Q: How can a nanobody grip a surface that mixes greasy side chains with charges of both signs? The target is a secoisolariciresinol dehydrogenase-like protein from Pentapetalae, or possibly one domain of it.

Target sequence: MAATAQVLTSITRRLEGKVALITGAASGIEECTAKLFSQNGAKVVIADVQDELGLSVVEAIGPINSTYVHYDVTNEDDVKNAVDKTISI

Starting nanobody: QVQLVESGGGSVQAGGSLRLSCAASGNTVSNYVIGWFRQAPGKEREGVAALYPGRGKTYYADSVKGRFTVSLDNAKNTVYLQMNSLKPEDTALYYCAAIDESKSDFGIWDDDFDYWGQGTQVTVSA

Co-folded model of the target and the binder:
């Protein structure tokens, strides 16, 4: 439940020093996941095809702990770029 | 092309203040997104603050919000990081970095930045 997930996020910063690639993160559950991970110390890569919405998620989290990449799962170059951005950290 | 030189580092006791300077030459600093980064011994380099002059916005890491402030002096072509209420965990080598605003992904992770200063050491004793 939401309260149980909060134990992992708001108290301990258990994701400090981690980098997460979150696909579909411009909206829905994945946007919430991105915000939750950031609240726990993670840096998050917001990967989506919805550029405007994805950039708004970065604005909400802040550009220090997040960045956006255009990501179409059917485009091999987009997949490689998203992975490269994530592991270059 | 822009060249960046940091200064203003030093040793202070916890609770003290320092102001770091990032002097730019070769181009106008307001044409760039300016990031402040720091690296403590044994840790990865992390973003601390960002200035987006074109957007008129500043951003801060959660660990420094309310304590650090970024500002720009166009006449001196210099960006400042005012650091107040310093803590021992703020001890690090501090860098300024720049990227052309037109090339920015909006994120300020250090692999996105083209131009870097040499760094200035900040040491905060308990």
């Amino acid at each position: 439940m939401a309260a149980t997930a909060q134990v992992l996020t708001s108290i301990t910063r258990r994701l400090e020093g981690k980098v997460a690639l979150i696909t579909g993160a411009a909206s829905g559950i994945e946007e919430c996941t991105a915000k939750l991970f950031s609240q726990n110390g993670a840096k998050v890569v917001i990967a989506d095809v919805q550029d405007e919405l994805g950039l708004s998620v970065v604005e909400a989290i802040g550009p220090i702990n997040s960045t956006y990449v255009h990501y179409d799962v059917t485009n091999e170059d987009d997949v490689k770029n998203a992975v490269d951005k994530t592991i270059s950290i | 092309q822009v060249q960046l030189v940091e200064s203003g580092g030093g040793s202070v006791q916890a609770g003290g203040s320092l102001r770091l300077s990032c002097a730019a030459s070769g181009n106008t600093v307001s044409n760039y997104v300016i990031g402040w980064f720091r690296q403590a011994p044994g840790k990865e380099r992390e973003g601390v603050a960002a200035l987006y002059p074109g957007r008129g916005k500043t951003y801060y890491a959660d660990s420094v919000k309310g304590r650090f402030t970024v500002s720009l002096d166009n006449a001196k072509n210099t960006v400042y990081l005012q650091m107040n209420s310093l803590k021992p965990e703020d001890t690090a080598l501090y860098y300024c970095a720049a990227i052309d605003e037109s090339k920015s992904d909006f994120g300020i992770w250090d692999d996105d930045f083209d131009y870097w200063g040499q760094g200035t050491q900040v040491t905060v004793s308990a």

A: It has to cover nonpolar patches without stranding polar groups away from water. The site spans helices bearing E52, L55, V58, E59, K85 and S88, strand residues K43 and S66 to Y68, and loop residues P63 to N65 and I89. Numbering runs sequentially along each chain, with no antibody scheme. All structures and binding effects here are computed rather than measured.

Q: What does the binder substitution Y52D do in CDR2?

A: Predicted affinity decreases. Y52 rests against the target's P63, and the candidate has no reliable modelled pose. A charged aspartate is probably a poor partner for proline's nonpolar ring.

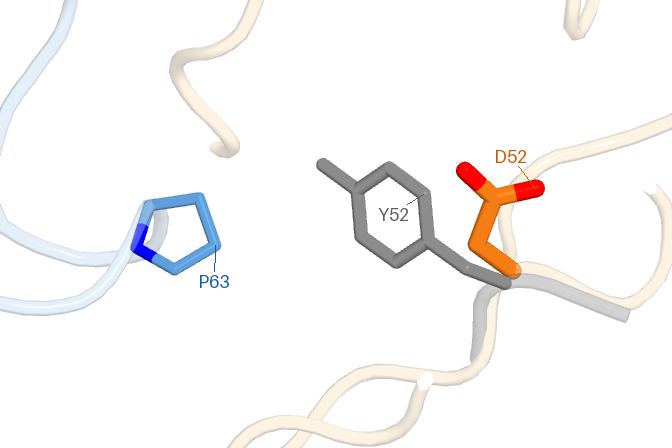
Y52D beside target P63, with the old side chain gray, the new one orange and target residues blue, as in all the close-ups. Throughout, dashed lines are the polar contacts of just the one model drawn; the text goes by what most predictions agree on, which may be fewer bonds.

Q: And W109F, in CDR3?

A: This is a better predicted binder and becomes the best design so far. Phenylalanine keeps contact with target K43, S66, T67 and I89, while giving up tryptophan's other contacts, including a hydrogen bond to the I64 backbone. Binder E46 also comes near the like-charged target E16. The smaller ring may fit more comfortably, though the contacts alone do not explain the gain.

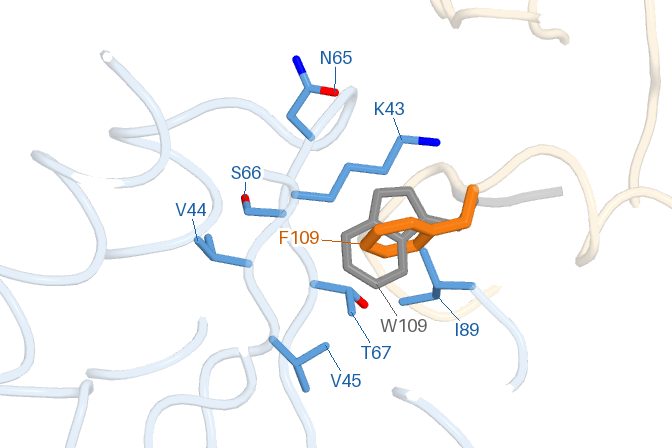
W109F with target K43, V44, V45, N65, S66, T67 and I89.

Q: What about Y52L with Y59L, both in CDR2?

A: Predicted affinity decreases sharply, and no dependable pose emerges. Both tyrosines touched target P63 in the starting design, where Y59 also hydrogen-bonded to target E59. Leucine offers neither a flat ring nor a hydroxyl, but the two effects cannot be separated.

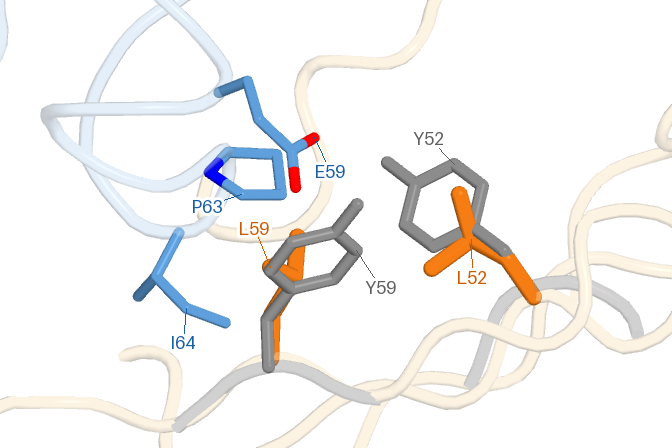
Y52L and Y59L laid onto the earlier pose, with target E59, P63 and I64.

Q: How does D105G fare in CDR3?

A: It is a much poorer predicted binder. Glycine removes the salt bridge to target K85, and the placement becomes uncertain. In this setting, that charge pair seems to help anchor the loop.

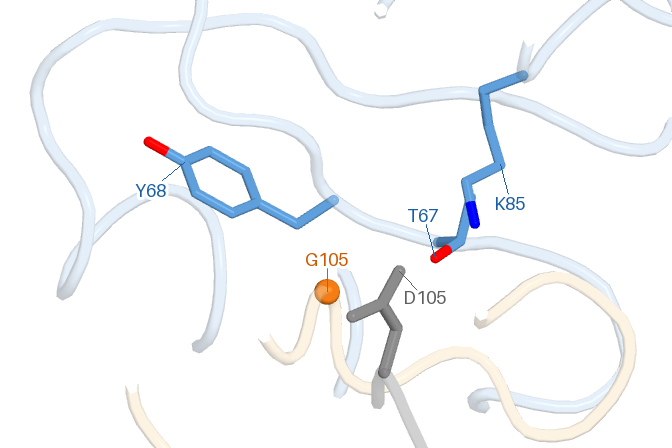
D105G with target T67, Y68 and K85.

Q: And D105K with G107N, in the same loop?

A: Predicted affinity decreases steeply, with no trustworthy pose. Lysine puts a positive charge where aspartate paired with target K85. Asparagine adds bulk where G107 skims target P63, S66 and T67. Repulsion or crowding could be responsible.

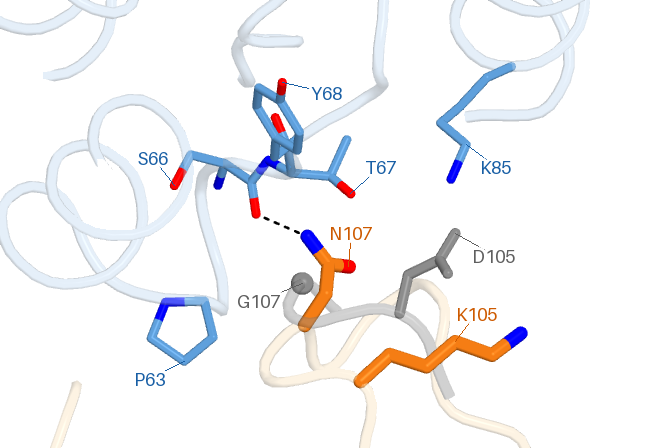
D105K and G107N with target P63, S66, T67, Y68 and K85.

Q: What happens with F106L in CDR3?

A: The candidate is a poorer predicted binder. F106 lies against target L55, V58, E59 and P63, and its backbone hydrogen-bonds to T67. The leucine version has no clear pose, so the larger ring may help seat this version of the loop.

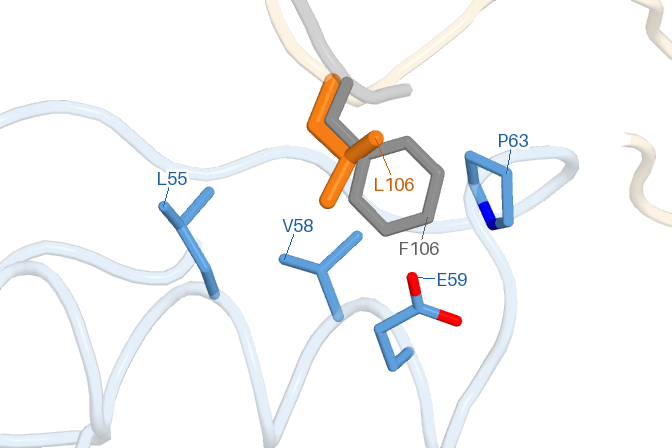
F106L with target L55, V58, E59 and P63.

Q: What of D105N with I108Y, also in CDR3?

A: Predicted affinity decreases. N105 loses the salt bridge to target K85 and finds no lasting partner. Y108 keeps the backbone hydrogen bond to target P63 and adds one to S66, but loses isoleucine's contact with I64. New contacts from binder F109 to target V45 and K85 apparently do not compensate.

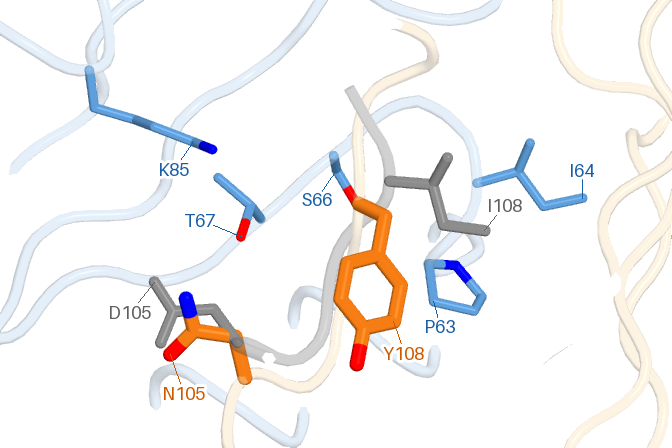
D105N and I108Y with target P63, I64, S66, T67 and K85.

Q: Suppose D105G is paired with D112L, further along CDR3?

A: Predicted affinity increases greatly, making this the best design so far. D112 only grazed target K85, whereas leucine nestles against T67, K85 and I89. The G105 backbone hydrogen-bonds to target T67 and the Y68 backbone, and G107 also bonds to T67. Binder R55 gains a salt bridge to target E52, and the like-charge approach to E16 disappears.

Since D105G alone was much poorer, its effect depends on D112L. Plausibly, leucine supplies a nonpolar anchor, helped by lysine's hydrocarbon stem, while glycine lets the loop settle along the strand.

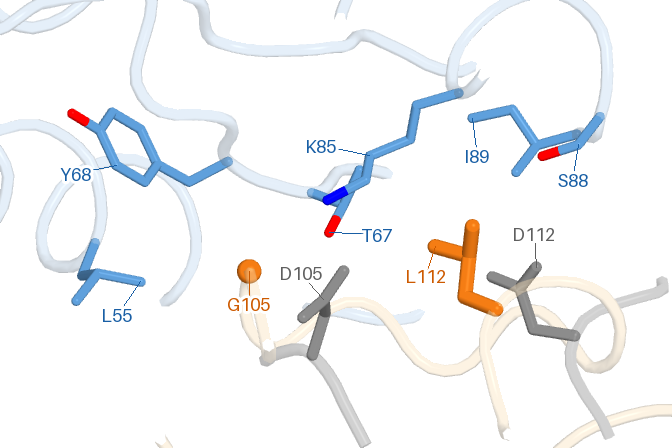
D105G and D112L with target L55, T67, Y68, K85, S88 and I89.

Q: What do F106L and I108L do together in CDR3?

A: They give a better predicted binder, and both are carried forward. The partners stay the same: target L55, V58 and E59 for L106, and P63 and I64 for L108, which keeps the backbone bond to P63. A subtler improvement in fit is possible. F106L alone was unfavorable earlier, so either I108L or the remodelled loop may account for the difference.

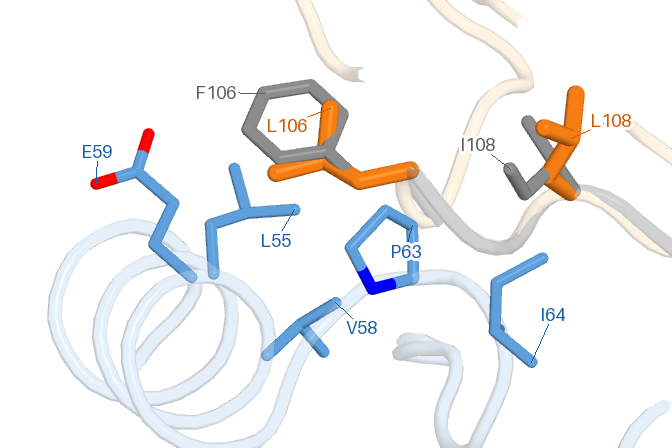
F106L and I108L with target L55, V58, E59, P63 and I64.

Q: How about Y59H in CDR2 with D111S in CDR3?

A: Predicted affinity increases, and this is now the best design so far. Histidine keeps tyrosine's contacts with target P63 and I64. D111 merely touched target S88 at this stage, while serine hydrogen-bonds to both its side chain and backbone. Those bonds, the removal of a charge or the smaller ring at 59 could each contribute.

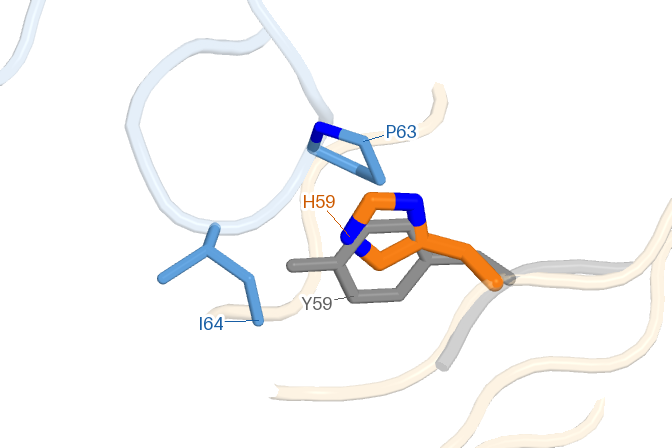
Y59H with target P63 and I64.

Q: And S111G with L112I in CDR3?

A: That makes a poorer predicted binder. Glycine loses the hydrogen bonds to target S88 and hardly reaches it. Isoleucine keeps target T67 and K85 and adds I89, and the binder's K103 backbone bonds to K85. Extra flexibility at 111 or branching near the backbone at 112 may outweigh these additions.

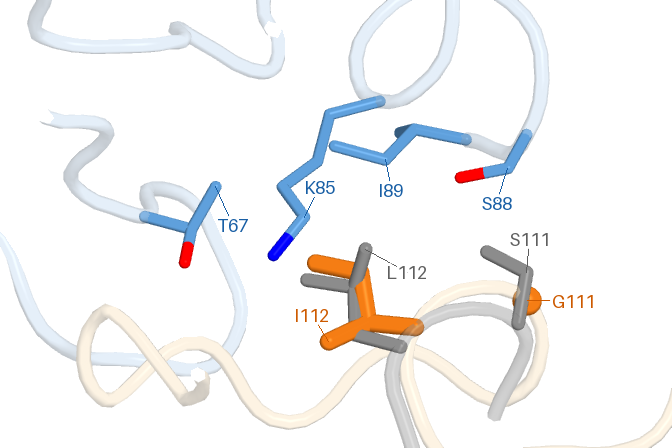
S111G and L112I with target T67, K85, S88 and I89.

Q: What comes of L108S with F109Y, mid-CDR3?

A: There is a large decrease in predicted affinity, and the pose is unresolved. Serine offers little to cover target P63 and I64. Tyrosine adds a hydroxyl to a ring that sat among target K43, I64 to T67 and I89. Either could disrupt this largely nonpolar anchor.

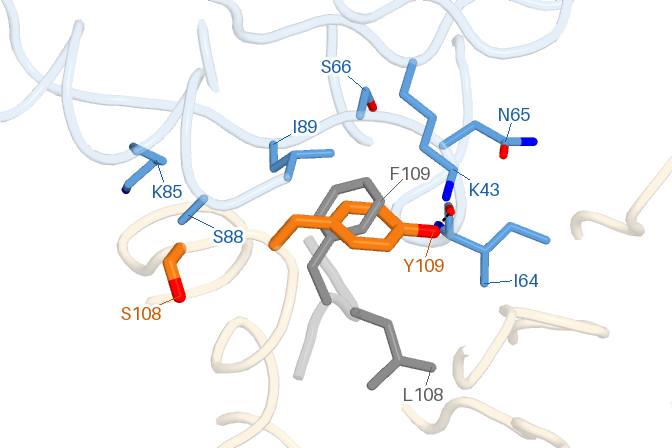
L108S and F109Y with target K43, I64, N65, S66, K85, S88 and I89.

Q: What if F109W restores the original CDR3 residue?

A: The result is a far poorer predicted binder. Tryptophan touches the same target residues and adds a hydrogen bond to the I64 backbone, while binder S111 loses one to target S88. Both directions of this swap favor phenylalanine, which suggests that size and fit matter more here than the indole's hydrogen bond.

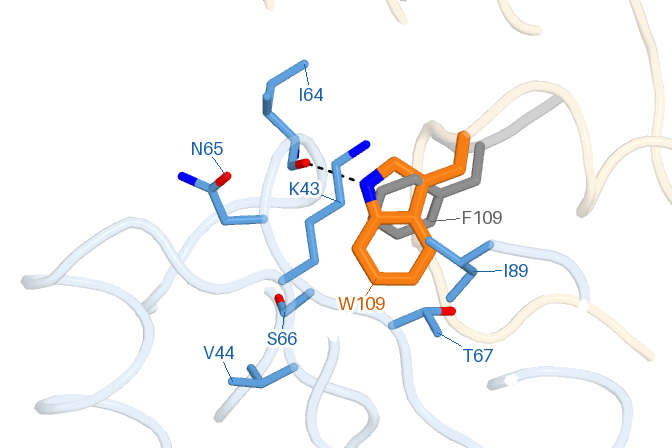
F109W with target K43, V44, I64, N65, S66, T67 and I89.

Q: And H59Y in CDR2 with L108Y in CDR3?

A: Predicted affinity decreases markedly. Binder Y59 keeps target P63 but loses I64, while Y108 retains all of leucine's partners. So small a contact change hardly explains the drop, although two bulkier rings might crowd the same target loop.

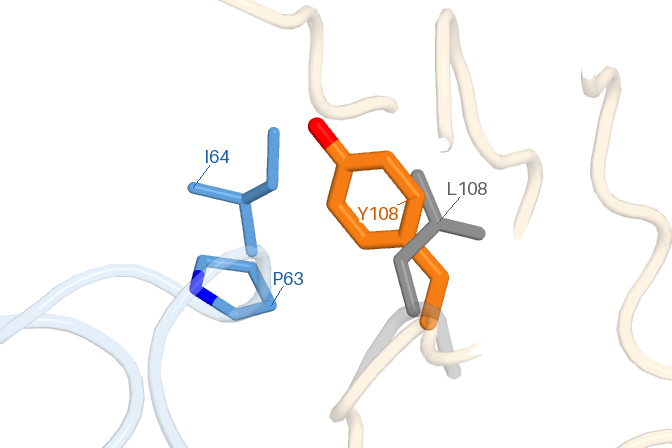
L108Y with target P63 and I64.

Q: How does Y52G in CDR2 fare with F109I in CDR3?

A: It is a much poorer predicted binder, without a credible pose. Y52 only brushed target P63, whereas F109 made broad contact from K43 to I89. Losing that flat ring is a plausible cause, but glycine could also loosen CDR2.

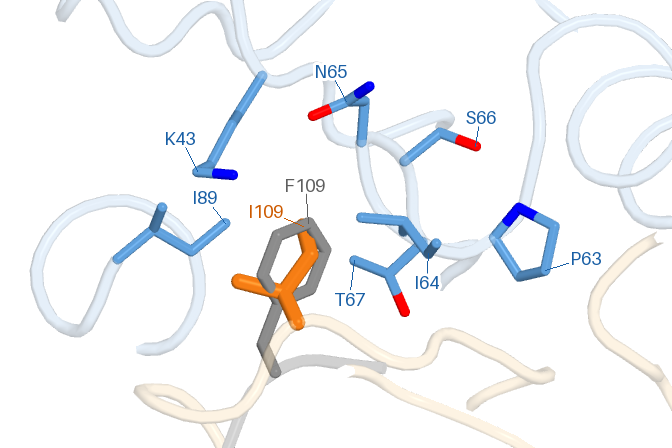
F109I with target K43, P63, I64, N65, S66, T67 and I89.

Q: What does S111A do in CDR3?

A: Predicted affinity is essentially unchanged, and serine stays. Alanine still touches target S88 but makes no hydrogen bonds to it. Those bonds therefore seem dispensable, and a small side chain may be enough.

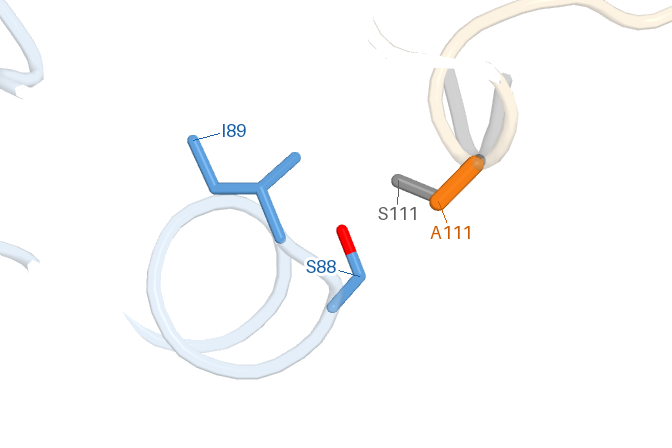
S111A with target S88 and I89.

Q: What about R55L in CDR2 with L112S in CDR3?

A: Predicted affinity decreases. Binder R55 formed salt bridges with target E52 and E59, and leucine only grazes E59. S112 trades nonpolar contact with target T67 and K85 for a hydrogen bond to K85. Either loss could matter.

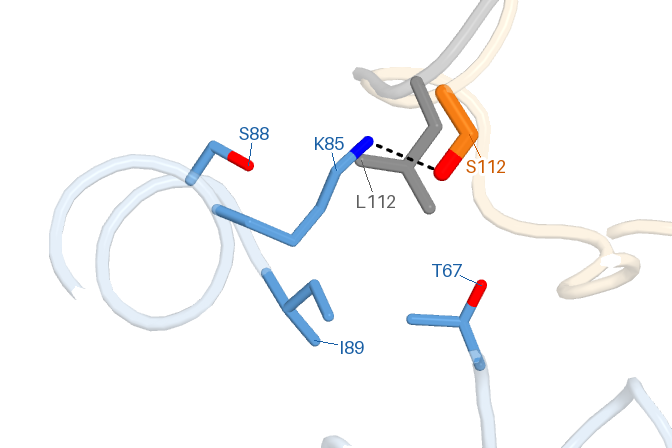
L112S with target T67, K85, S88 and I89.

Q: And S104T with L108K, both in CDR3?

A: This candidate is a far poorer predicted binder, and its pose shifts. T104 makes fuller contact with target L55 than serine did. K108 leaves target P63 and I64 to touch H70 and form a salt bridge with D78. The binder's R55 bridge to E52 and G105 bond to T67 are lost, so the new charge pair may come at the expense of the wider fit.

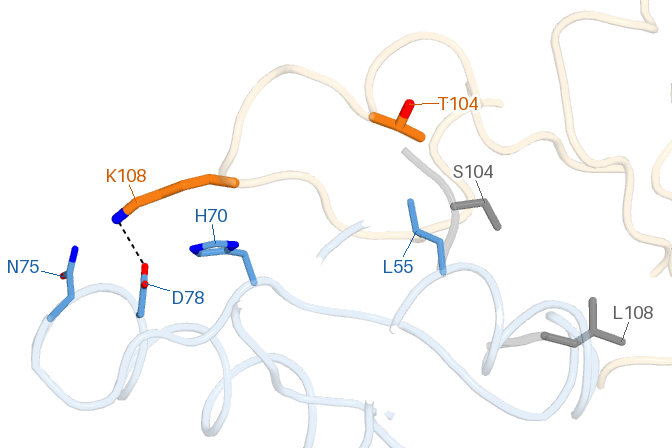
S104T and L108K, the old binder laid onto the new pose, with target L55, H70, N75 and D78.

Q: What happens with H59I in CDR2 and S111L in CDR3?

A: Predicted affinity decreases strongly, and no convincing pose remains. Isoleucine replaces the ring lying against target P63 and I64, while leucine puts bulk where serine fitted against S88. Since alanine was tolerated at 111, crowding there or the lost ring at 59 is likelier than missing hydrogen bonds.

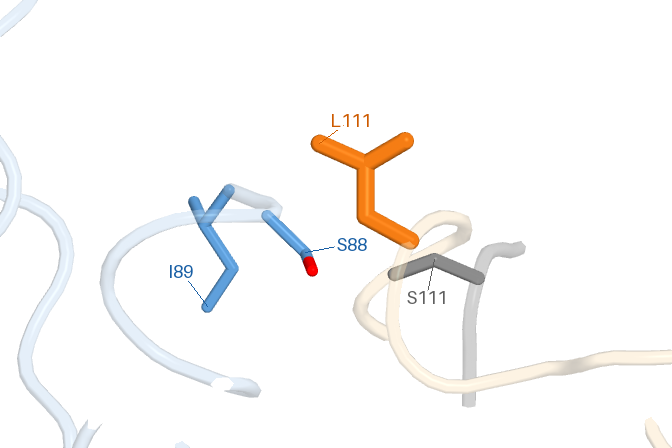
S111L with target S88 and I89.

Q: Which design is best overall?

A: The one carrying Y59H, D105G, F106L, I108L, W109F, D111S and D112L. It is a far better predicted binder than the start, and its interface is modelled with confidence.

Final sequence: QVQLVESGGGSVQAGGSLRLSCAASGNTVSNYVIGWFRQAPGKEREGVAALYPGRGKTHYADSVKGRFTVSLDNAKNTVYLQMNSLKPEDTALYYCAAIDESKSGLGLFDSLFDYWGQGTQVTVSA

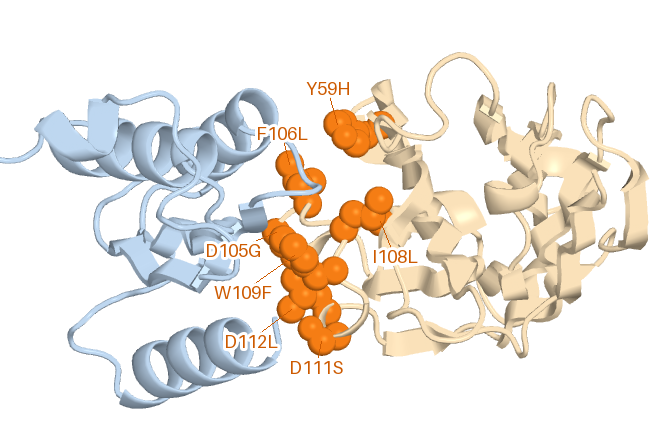
The whole final complex, target pale blue and binder pale orange, with side chains that differ from the start as orange spheres.

Q: What does this target want from a binder?

A: The predictions favor a CDR3 that combines backbone hydrogen bonds with well-fitted nonpolar side chains. Binder G105 and G107 lie along the target strand at T67 and Y68. L106 covers the helix at L55 and V58, L108 covers P63 and I64, F109 sits between K43 and I89, and L112 meets T67 and K85. Position 111 suits serine or alanine beside target S88. In CDR2, the favored design keeps Y52, sets H59 against target P63 and I64, and pairs R55 with target E52 and E59.

The predictions argue against tryptophan at 109, aspartate at 52, and removing D105 without a nonpolar anchor at 112. Tyrosine, serine or lysine at 108 and leucine at 111 also look unfavorable, though each was tried only alongside another substitution.